Fitting a minibinder to the helical face of a PucR family regulator

A protein surface rich in leucine, valine and methionine poses a problem of fit. Such side chains offer nothing to hydrogen-bond with, so a partner must cover them by shape while accommodating the polar groups among them. The target here, a PucR family transcriptional regulator from an Acidimicrobiia bacterium, presented this kind of surface to a 93-residue helical minibinder. All structures and binding outcomes were computed predictions, and none was tested by experiment.

Target sequence: MLGGIIEYDERKDGRLLETLRVYFEANCSQQDAADQLFVHHKTVRYRLTRIEELSGLDLSKHEDRINLDLALKVQSVMDVLAAGV

Starting binder: NSEAEEEAEEILARFLEGIEKALKEEEEIAPEGLASFSRVLSLAKEVHEALRQGRSPEEPIERIRRLIEKGASFAARQLGFSFLKLVEKVRSQ

A model of the two together, with the target as the first chain:
């Protein structure tokens, strides 16, 4: 579940969740994600490694990428409901 | 409180609609990769329908909890946890 990533971002003022979303939007290209985030590609690599450690998933595996991306979409639906009146 | 119950049911319906839309974006993916996600989603729909009809939702809620505990996929656990958290919030009013 995404709880460990969310807690890390809150505790460390981190950008893991944002980086993961941009990574998937960039078709899993670390360089394209780094360009969109205005950071060095090593920063994206570091953040993705932290995401793997916190989620227990392996981003080199297609099934794990699909699962993580779908989990992000679930969280986005929750975020929209929290923002609605 | 029937107004609060109607609002709660609408919130759950909006959640489920949002999940269905997100799942359509993934429809090209092999069904085996989505099996536990789809099962949790089906159980979530059972919870919502039970609440709409004034029936107890506890059986499908417990099945969702078991799937979360017993190694459902990462996405299925996220769906189940998020849905049950929403159910708890809306029923606590």
């Amino acid at each position: 579940m995404l709880g460990g990533i969310i807690e890390y971002d809150e505790r460390k003022d981190g950008r893991l969740l944002e980086t993961l979303r941009v990574y998937f939007e960039a078709n899993c290209s670390q360089q394209d994600a780094a360009d969109q985030l205005f950071v060095h590609h090593k920063t994206v690599r570091y953040r993705l490694t932290r995401i793997e450690e916190l989620s227990g998933l392996d981003l080199s595996k297609h099934e794990d990428r699909i699962n993580l991306d779908l989990a992000l979409k679930v969280q986005s639906v929750m975020d929209v409901l929290a923002a609605g009146v | 409180n029937s107004e609060a119950e109607e609002e709660a049911e609408e919130i759950l319906a909006r959640f489920l609609e949002g999940i269905e839309k997100a799942l359509k974006e993934e429809e090209e993916i092999a069904p085996e990769g989505l099996a536990s996600f789809s099962r949790v989603l089906s159980l979530a729909k059972e919870v919502h329908e039970a609440l709409r009809q004034g029936r107890s939702p506890e059986e499908p809620i417990e099945r969702i909890r078991r799937l979360i505990e017993k190694g459902a996929s990462f996405a299925a656990r996220q769906l189940g946890f998020s849905f049950l958290k929403l159910v708890e919030k809306v029923r606590s009013q």

In the starting model, the binder's first helix laid F15 and I19 along a nonpolar strip formed by target V74, V77, M78 and L81. Its fourth helix placed F74 among target M1, L2, S55, L57, L68 and A71, with Q78 making hydrogen bonds nearby. Each mutant was made from the best design so far, the incumbent, and compared with it. Replacements always refer to the binder.

The mutant I11T, F74R, L79F was predicted to bind far more weakly. It yielded no reliable model of the complex. Binder I11 and L79 had only grazed the target, whereas F74 had filled a largely nonpolar pocket. Putting a charged arginine there was the likeliest cause, although the three replacements could not be separated.

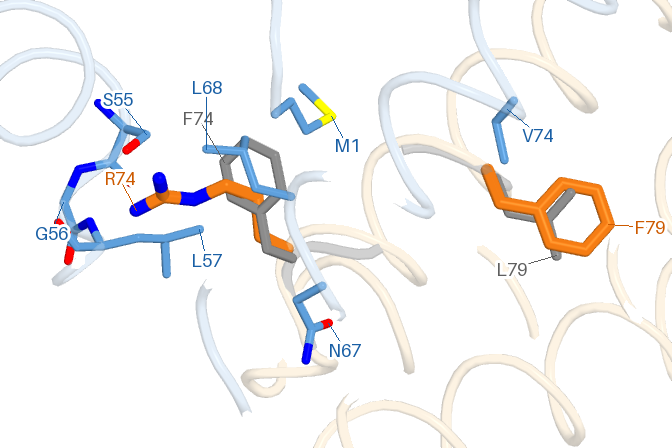
F74R and L79F, laid onto the earlier design's pose near target M1, S55, L57, L68 and V74, with old side chains gray, new ones orange and target residues blue. Throughout, dashed lines are the polar contacts of just the one model drawn; the description keeps to bonds found in a majority of the models.

The pair A22H and G33A was predicted to be tolerated, with essentially no change in binding. Histidine rested against target K73 as alanine had, and the new methyl group at position 33 only brushed target E63, I66 and N67. Both sites apparently had room for the extra atoms, but the starting design remained the incumbent.

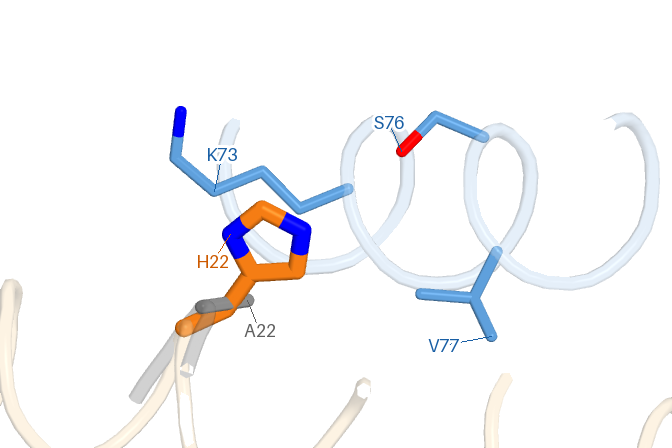
A22H beside target K73, S76 and V77.

With I29A, Q78R and F81H, predicted affinity fell sharply. Binder Q78 had hydrogen-bonded to both the backbone of target L2 and target Q75. Arginine kept the bond to Q75 but lost its hold on L2, while H81 and binder R77 no longer lay against target M1. A29 still touched target I66 and gained a backbone hydrogen bond to target H62, which seemingly could not offset the release of the target's N-terminus.

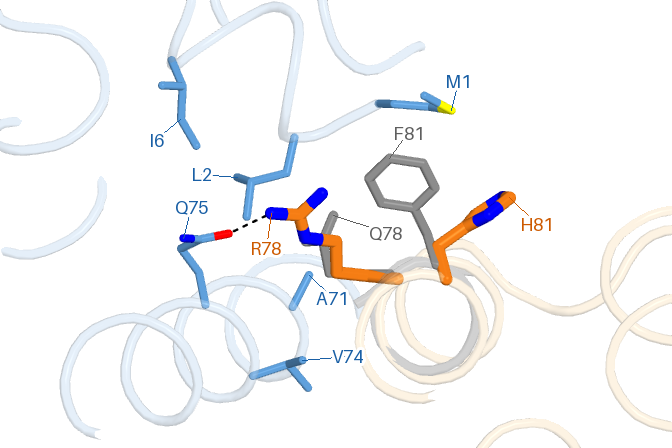
Q78R and F81H near target M1, L2, A71, V74 and Q75.

The mutant G18K, A22H, S82N was predicted to bind more tightly and became the incumbent. Lysine has a long hydrocarbon stem, and it packed on target V77, which glycine had scarcely reached. Asparagine kept serine's contact with target M78 and added packing on target V74 and a hydrogen bond to target Q75. Since H22 still lay on target K73 and had brought no gain earlier, K18 and N82 were the more plausible contributors. All three replacements were carried forward.

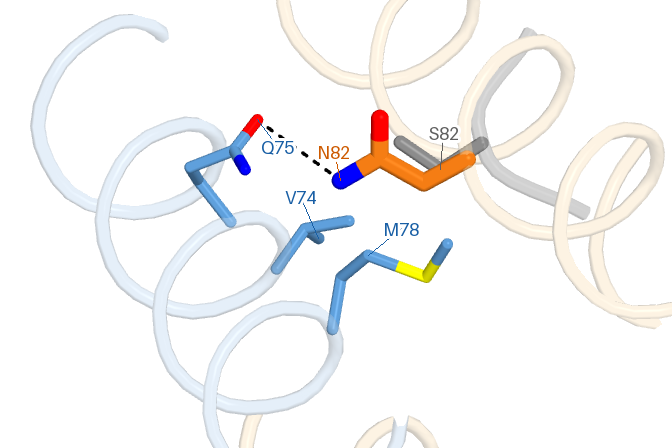
S82N beside target V74, Q75 and M78.

Combining I11V with K18Y made predicted binding much weaker. Binder I11 had come to rest on target V85, and the shorter valine lost that contact. Tyrosine still touched target V77, but neighbouring binder I19 no longer did, suggesting that the rigid ring disturbed the seating of the first helix.

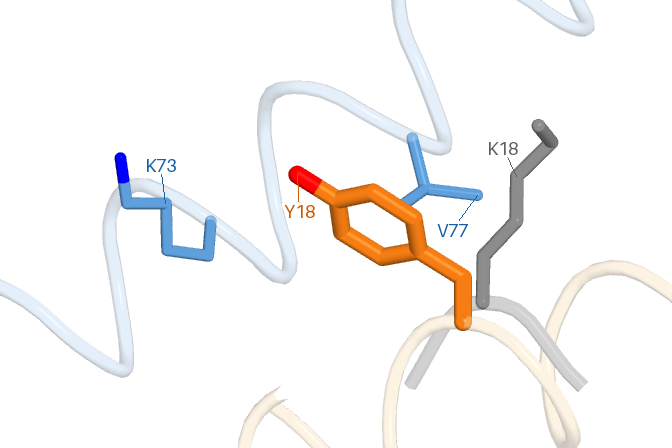
K18Y beside target K73 and V77.

The replacements E26D, L34V and F37R were together predicted to be severely damaging. No dependable bound arrangement emerged. Binder F37 had covered target L70 and V74, a poor setting for the charge of arginine. Aspartate also retained the negative charge that E26 had held near target D69, and valine shortened a side chain already at the limit of its reach to the target. The lost phenylalanine was a reasonable but unproven suspect.

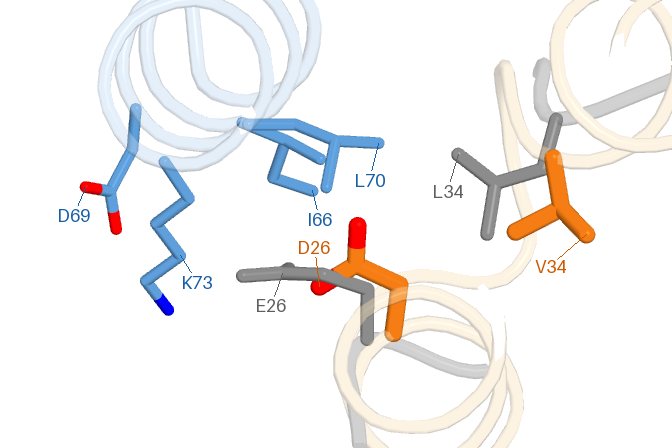
E26D and L34V, laid onto the earlier design's pose near target I66, D69, L70 and K73.

Predicted affinity decreased greatly with F15P, L86Q and Q93E. Proline still met target V77, M78 and L81, but it is much smaller than phenylalanine and lacks the backbone NH that a helix needs. Polar Q86 hardly touched target M78, where leucine had packed, and E93 lost glutamine's contact with target V85. The binder had probably loosened along this end of the nonpolar strip.

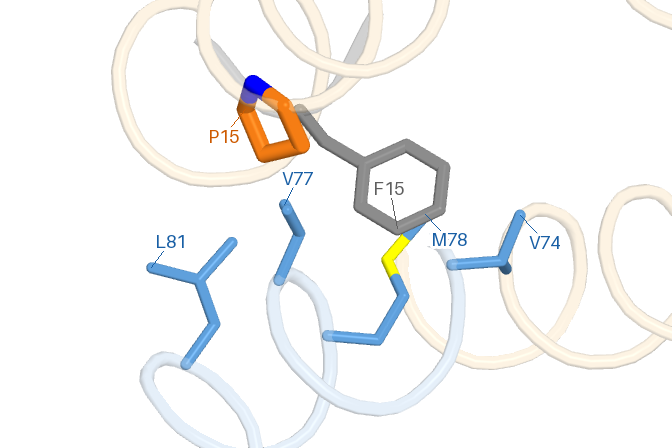
F15P against target V74, V77, M78 and L81.

The mutant F15K, H22Y, F81V was also predicted to bind much more weakly. Its position on the target could not be modelled with confidence. Binder H22 and F81 had lain on target K73 and M1 respectively, while F15 had spanned target V77, M78 and L81. Lysine had been accepted at position 18, but at position 15 its charge may have had no easy route to water.

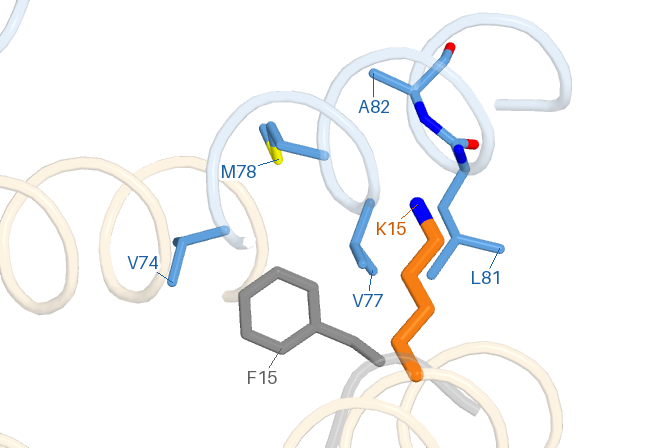
F15K, laid onto the earlier design's pose near target V74, V77, M78 and L81.

For H22D, F74I and A75L, predicted affinity dropped steeply. Again there was no trustworthy complex to inspect. Isoleucine is nonpolar but, being short and branched, might not fill the pocket as the ring of binder F74 had. Binder A75 had sat close against target L70 and A71, with its backbone hydrogen-bonded to target N67, so leucine may have been too large. Any effect of aspartate near target K73 was obscured.

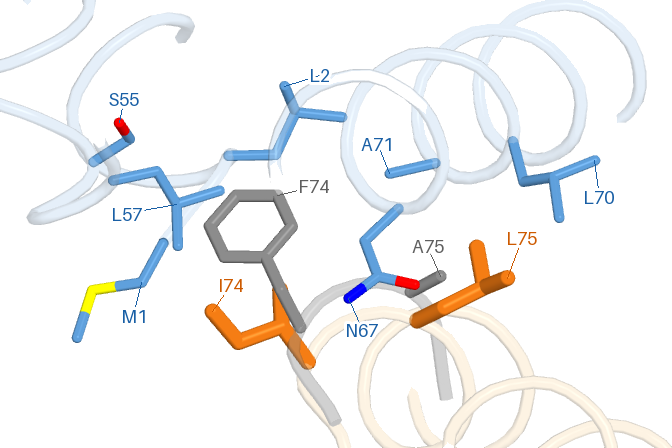
F74I and A75L near target M1, L2, L57, N67, L70 and A71.

Pairing K18Y with L79V led to far weaker predicted binding. Both new side chains kept their predecessors' partners, target V77 and V74 respectively, so their own contacts did not explain the result. Elsewhere, binder F37 parted from target V74. Tyrosine at position 18 had now accompanied two large losses, although never alone, and valine's modest helix propensity may have added to this one.

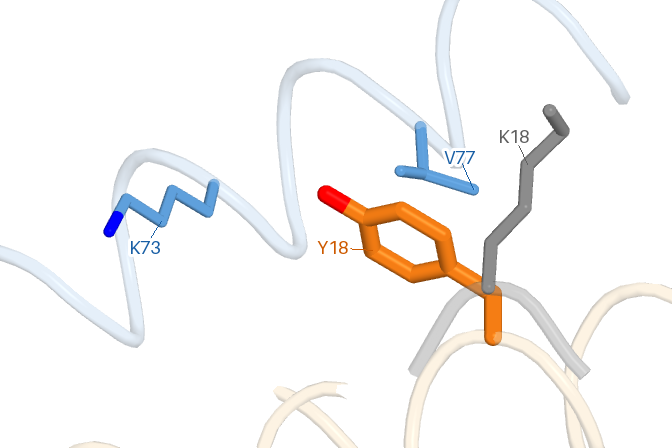
K18Y near target K73 and V77.

The mutant K18Q, E58D, Q78T was predicted to bind more weakly. Glutamine preserved the packing on target V77, and position 58 made no lasting contact in either form. Threonine still touched target A71 and V74 but made neither of the hydrogen bonds to target L2 and Q75. It was probably too short to bridge them.

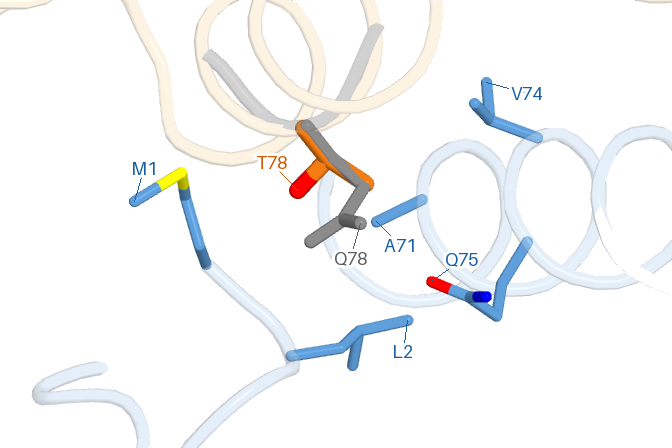
Q78T among target L2, A71, V74 and Q75.

A large fall in predicted affinity followed F15M, L34F and F81G. Methionine reached the same target residues as binder F15, and F34 gained packing on target I66 and L70. Glycine, however, gave up the contact with target M1 and tends to destabilise helices, while binder R14 came away from target L81. New nonpolar contact at one site thus did not guarantee a better interface overall.

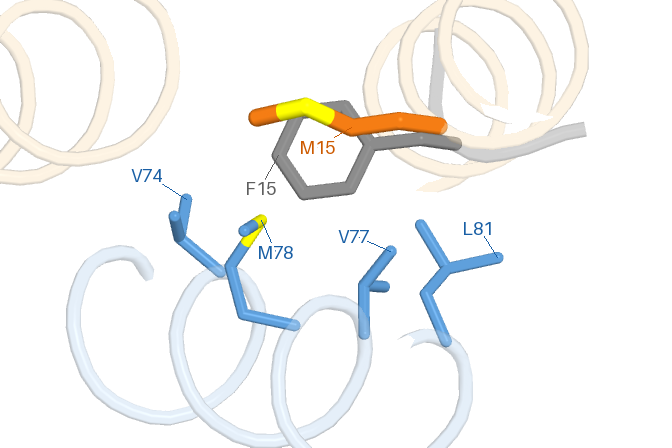
F15M against target V74, V77, M78 and L81.

Predicted affinity decreased with N82M and V90I. Methionine covered target V74 and M78 as asparagine had, but made no hydrogen bond to target Q75. Isoleucine, although larger than valine, lost contact with target V85. The result was consistent with a useful polar role for binder N82, without isolating it.

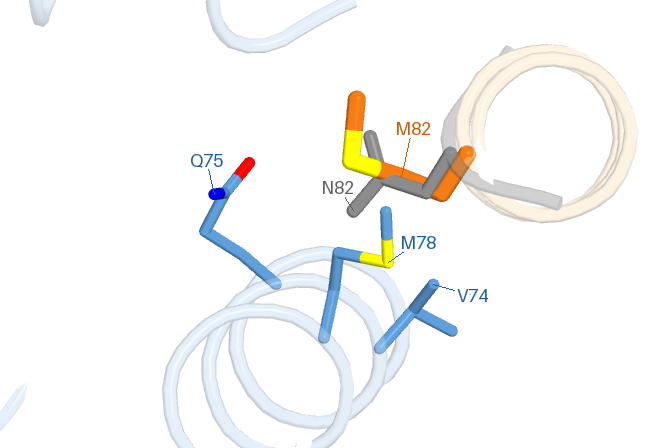
N82M beside target V74, Q75 and M78.

The combination I11V, R14L and Q78E was predicted to be damaging. Leucine took over arginine's packing on target L81, and valine again failed to reach target V85. Glutamate retained the hydrogen bond to the backbone of target L2, but neither it nor binder N82 bonded to target Q75. An amide can both donate and accept hydrogen bonds whereas a carboxylate only accepts, which may explain why a near-identical shape did not suffice.

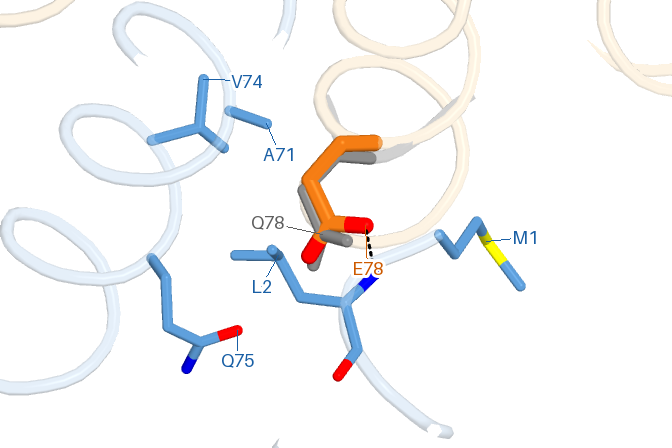
Q78E among target M1, L2, A71, V74 and Q75.

With L79F and L86I, predicted binding was far weaker. Phenylalanine still lay on target V74, but isoleucine left target M78 and only skimmed target L81. The backbone hydrogen bond from binder F74 to target N67 also disappeared, as did the contact of binder K89 with target V85. These changes suggested a shift of the fourth helix, for which new contacts from binder E28 did not compensate.

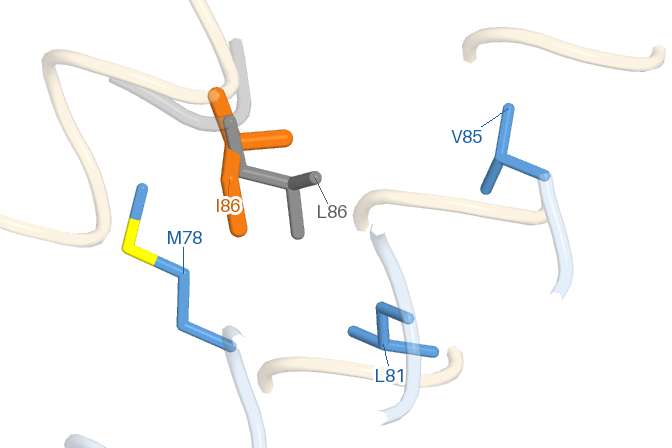
L86I near target M78, L81 and V85.

Predicted affinity rose with I29L and G33A, and this mutant became the incumbent. In the previous incumbent, binder I29 had made no lasting contact, whereas leucine packed on target I66 and L70. Binder E28 gained a hydrogen bond to target H62, and binder E26 no longer lay close to the like charge of target D69, although binder S73 lost its hydrogen bond to target N67. A33 only grazed the target and had brought no gain in an earlier pairing, so leucine's fit was the likelier explanation.

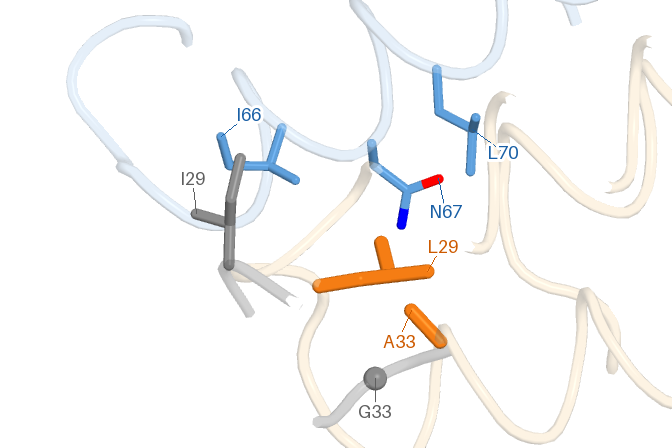
I29L and G33A near target I66, N67 and L70, with the old binder laid onto the new pose.

The mutant E10R, F81E left predicted affinity about the same and was not adopted. Position 10 stayed clear of the target. Glutamate kept phenylalanine's packing on target M1 and added a hydrogen bond to its backbone, as did binder Q78, while binder I68 lost touch with M1. A ring therefore seemed dispensable at position 81, provided that the side chain still engaged this residue.

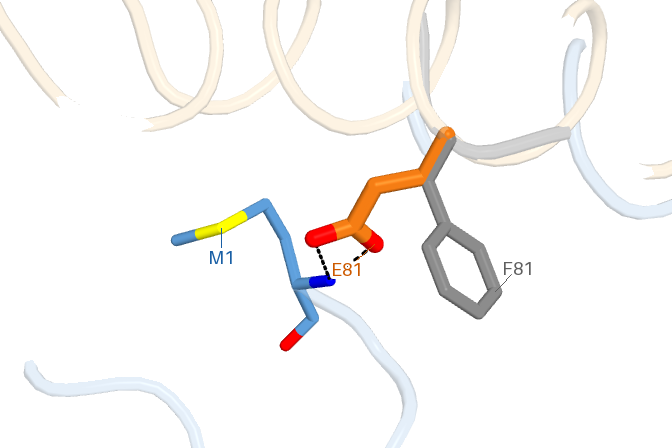
F81E beside target M1.

The best design overall carried G18K, A22H, I29L, G33A and S82N. It was predicted to bind more tightly than the starting design, and its interface was modelled with confidence.

Final binder: NSEAEEEAEEILARFLEKIEKHLKEEEELAPEALASFSRVLSLAKEVHEALRQGRSPEEPIERIRRLIEKGASFAARQLGFNFLKLVEKVRSQ

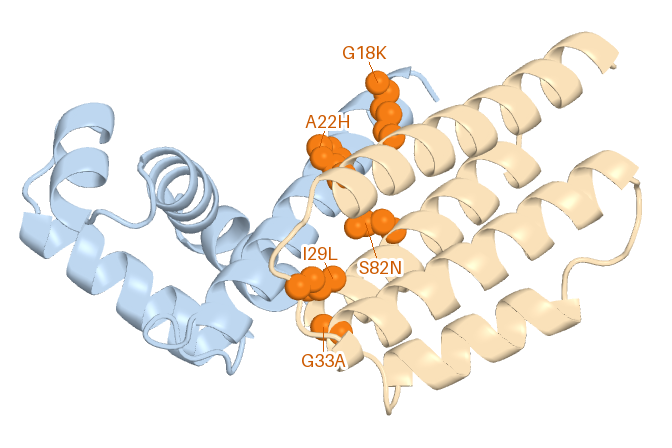
The whole final complex, with the target pale blue, the binder pale orange and the side chains that differ from the start as orange spheres.

Because replacements always came in groups, the preferences at individual positions remained inferences. The predictions favored a nonpolar framework on the binder: an aromatic F74 in the pocket around target L2, L57 and L68, a small A75 beside it, F15 and I19 along the strip from target V74 to L81, and F37 and L29 over target L70. They also favored keeping binder I11, L79 and L86, and having a flexible lysine at position 18 against target V77. For polar contacts they favored amides, with binder Q78 bridging target L2 and Q75, and binder N82 also bonding to Q75. Binder positions 22, 33 and 81 allowed some variety. The changes to avoid were charges at binder positions 15, 37 and 74, proline or glycine in the contacting helices, extra bulk at 75, aromatic rings at 18 or 79, and replacements that broke the hydrogen bonds to target L2 or Q75.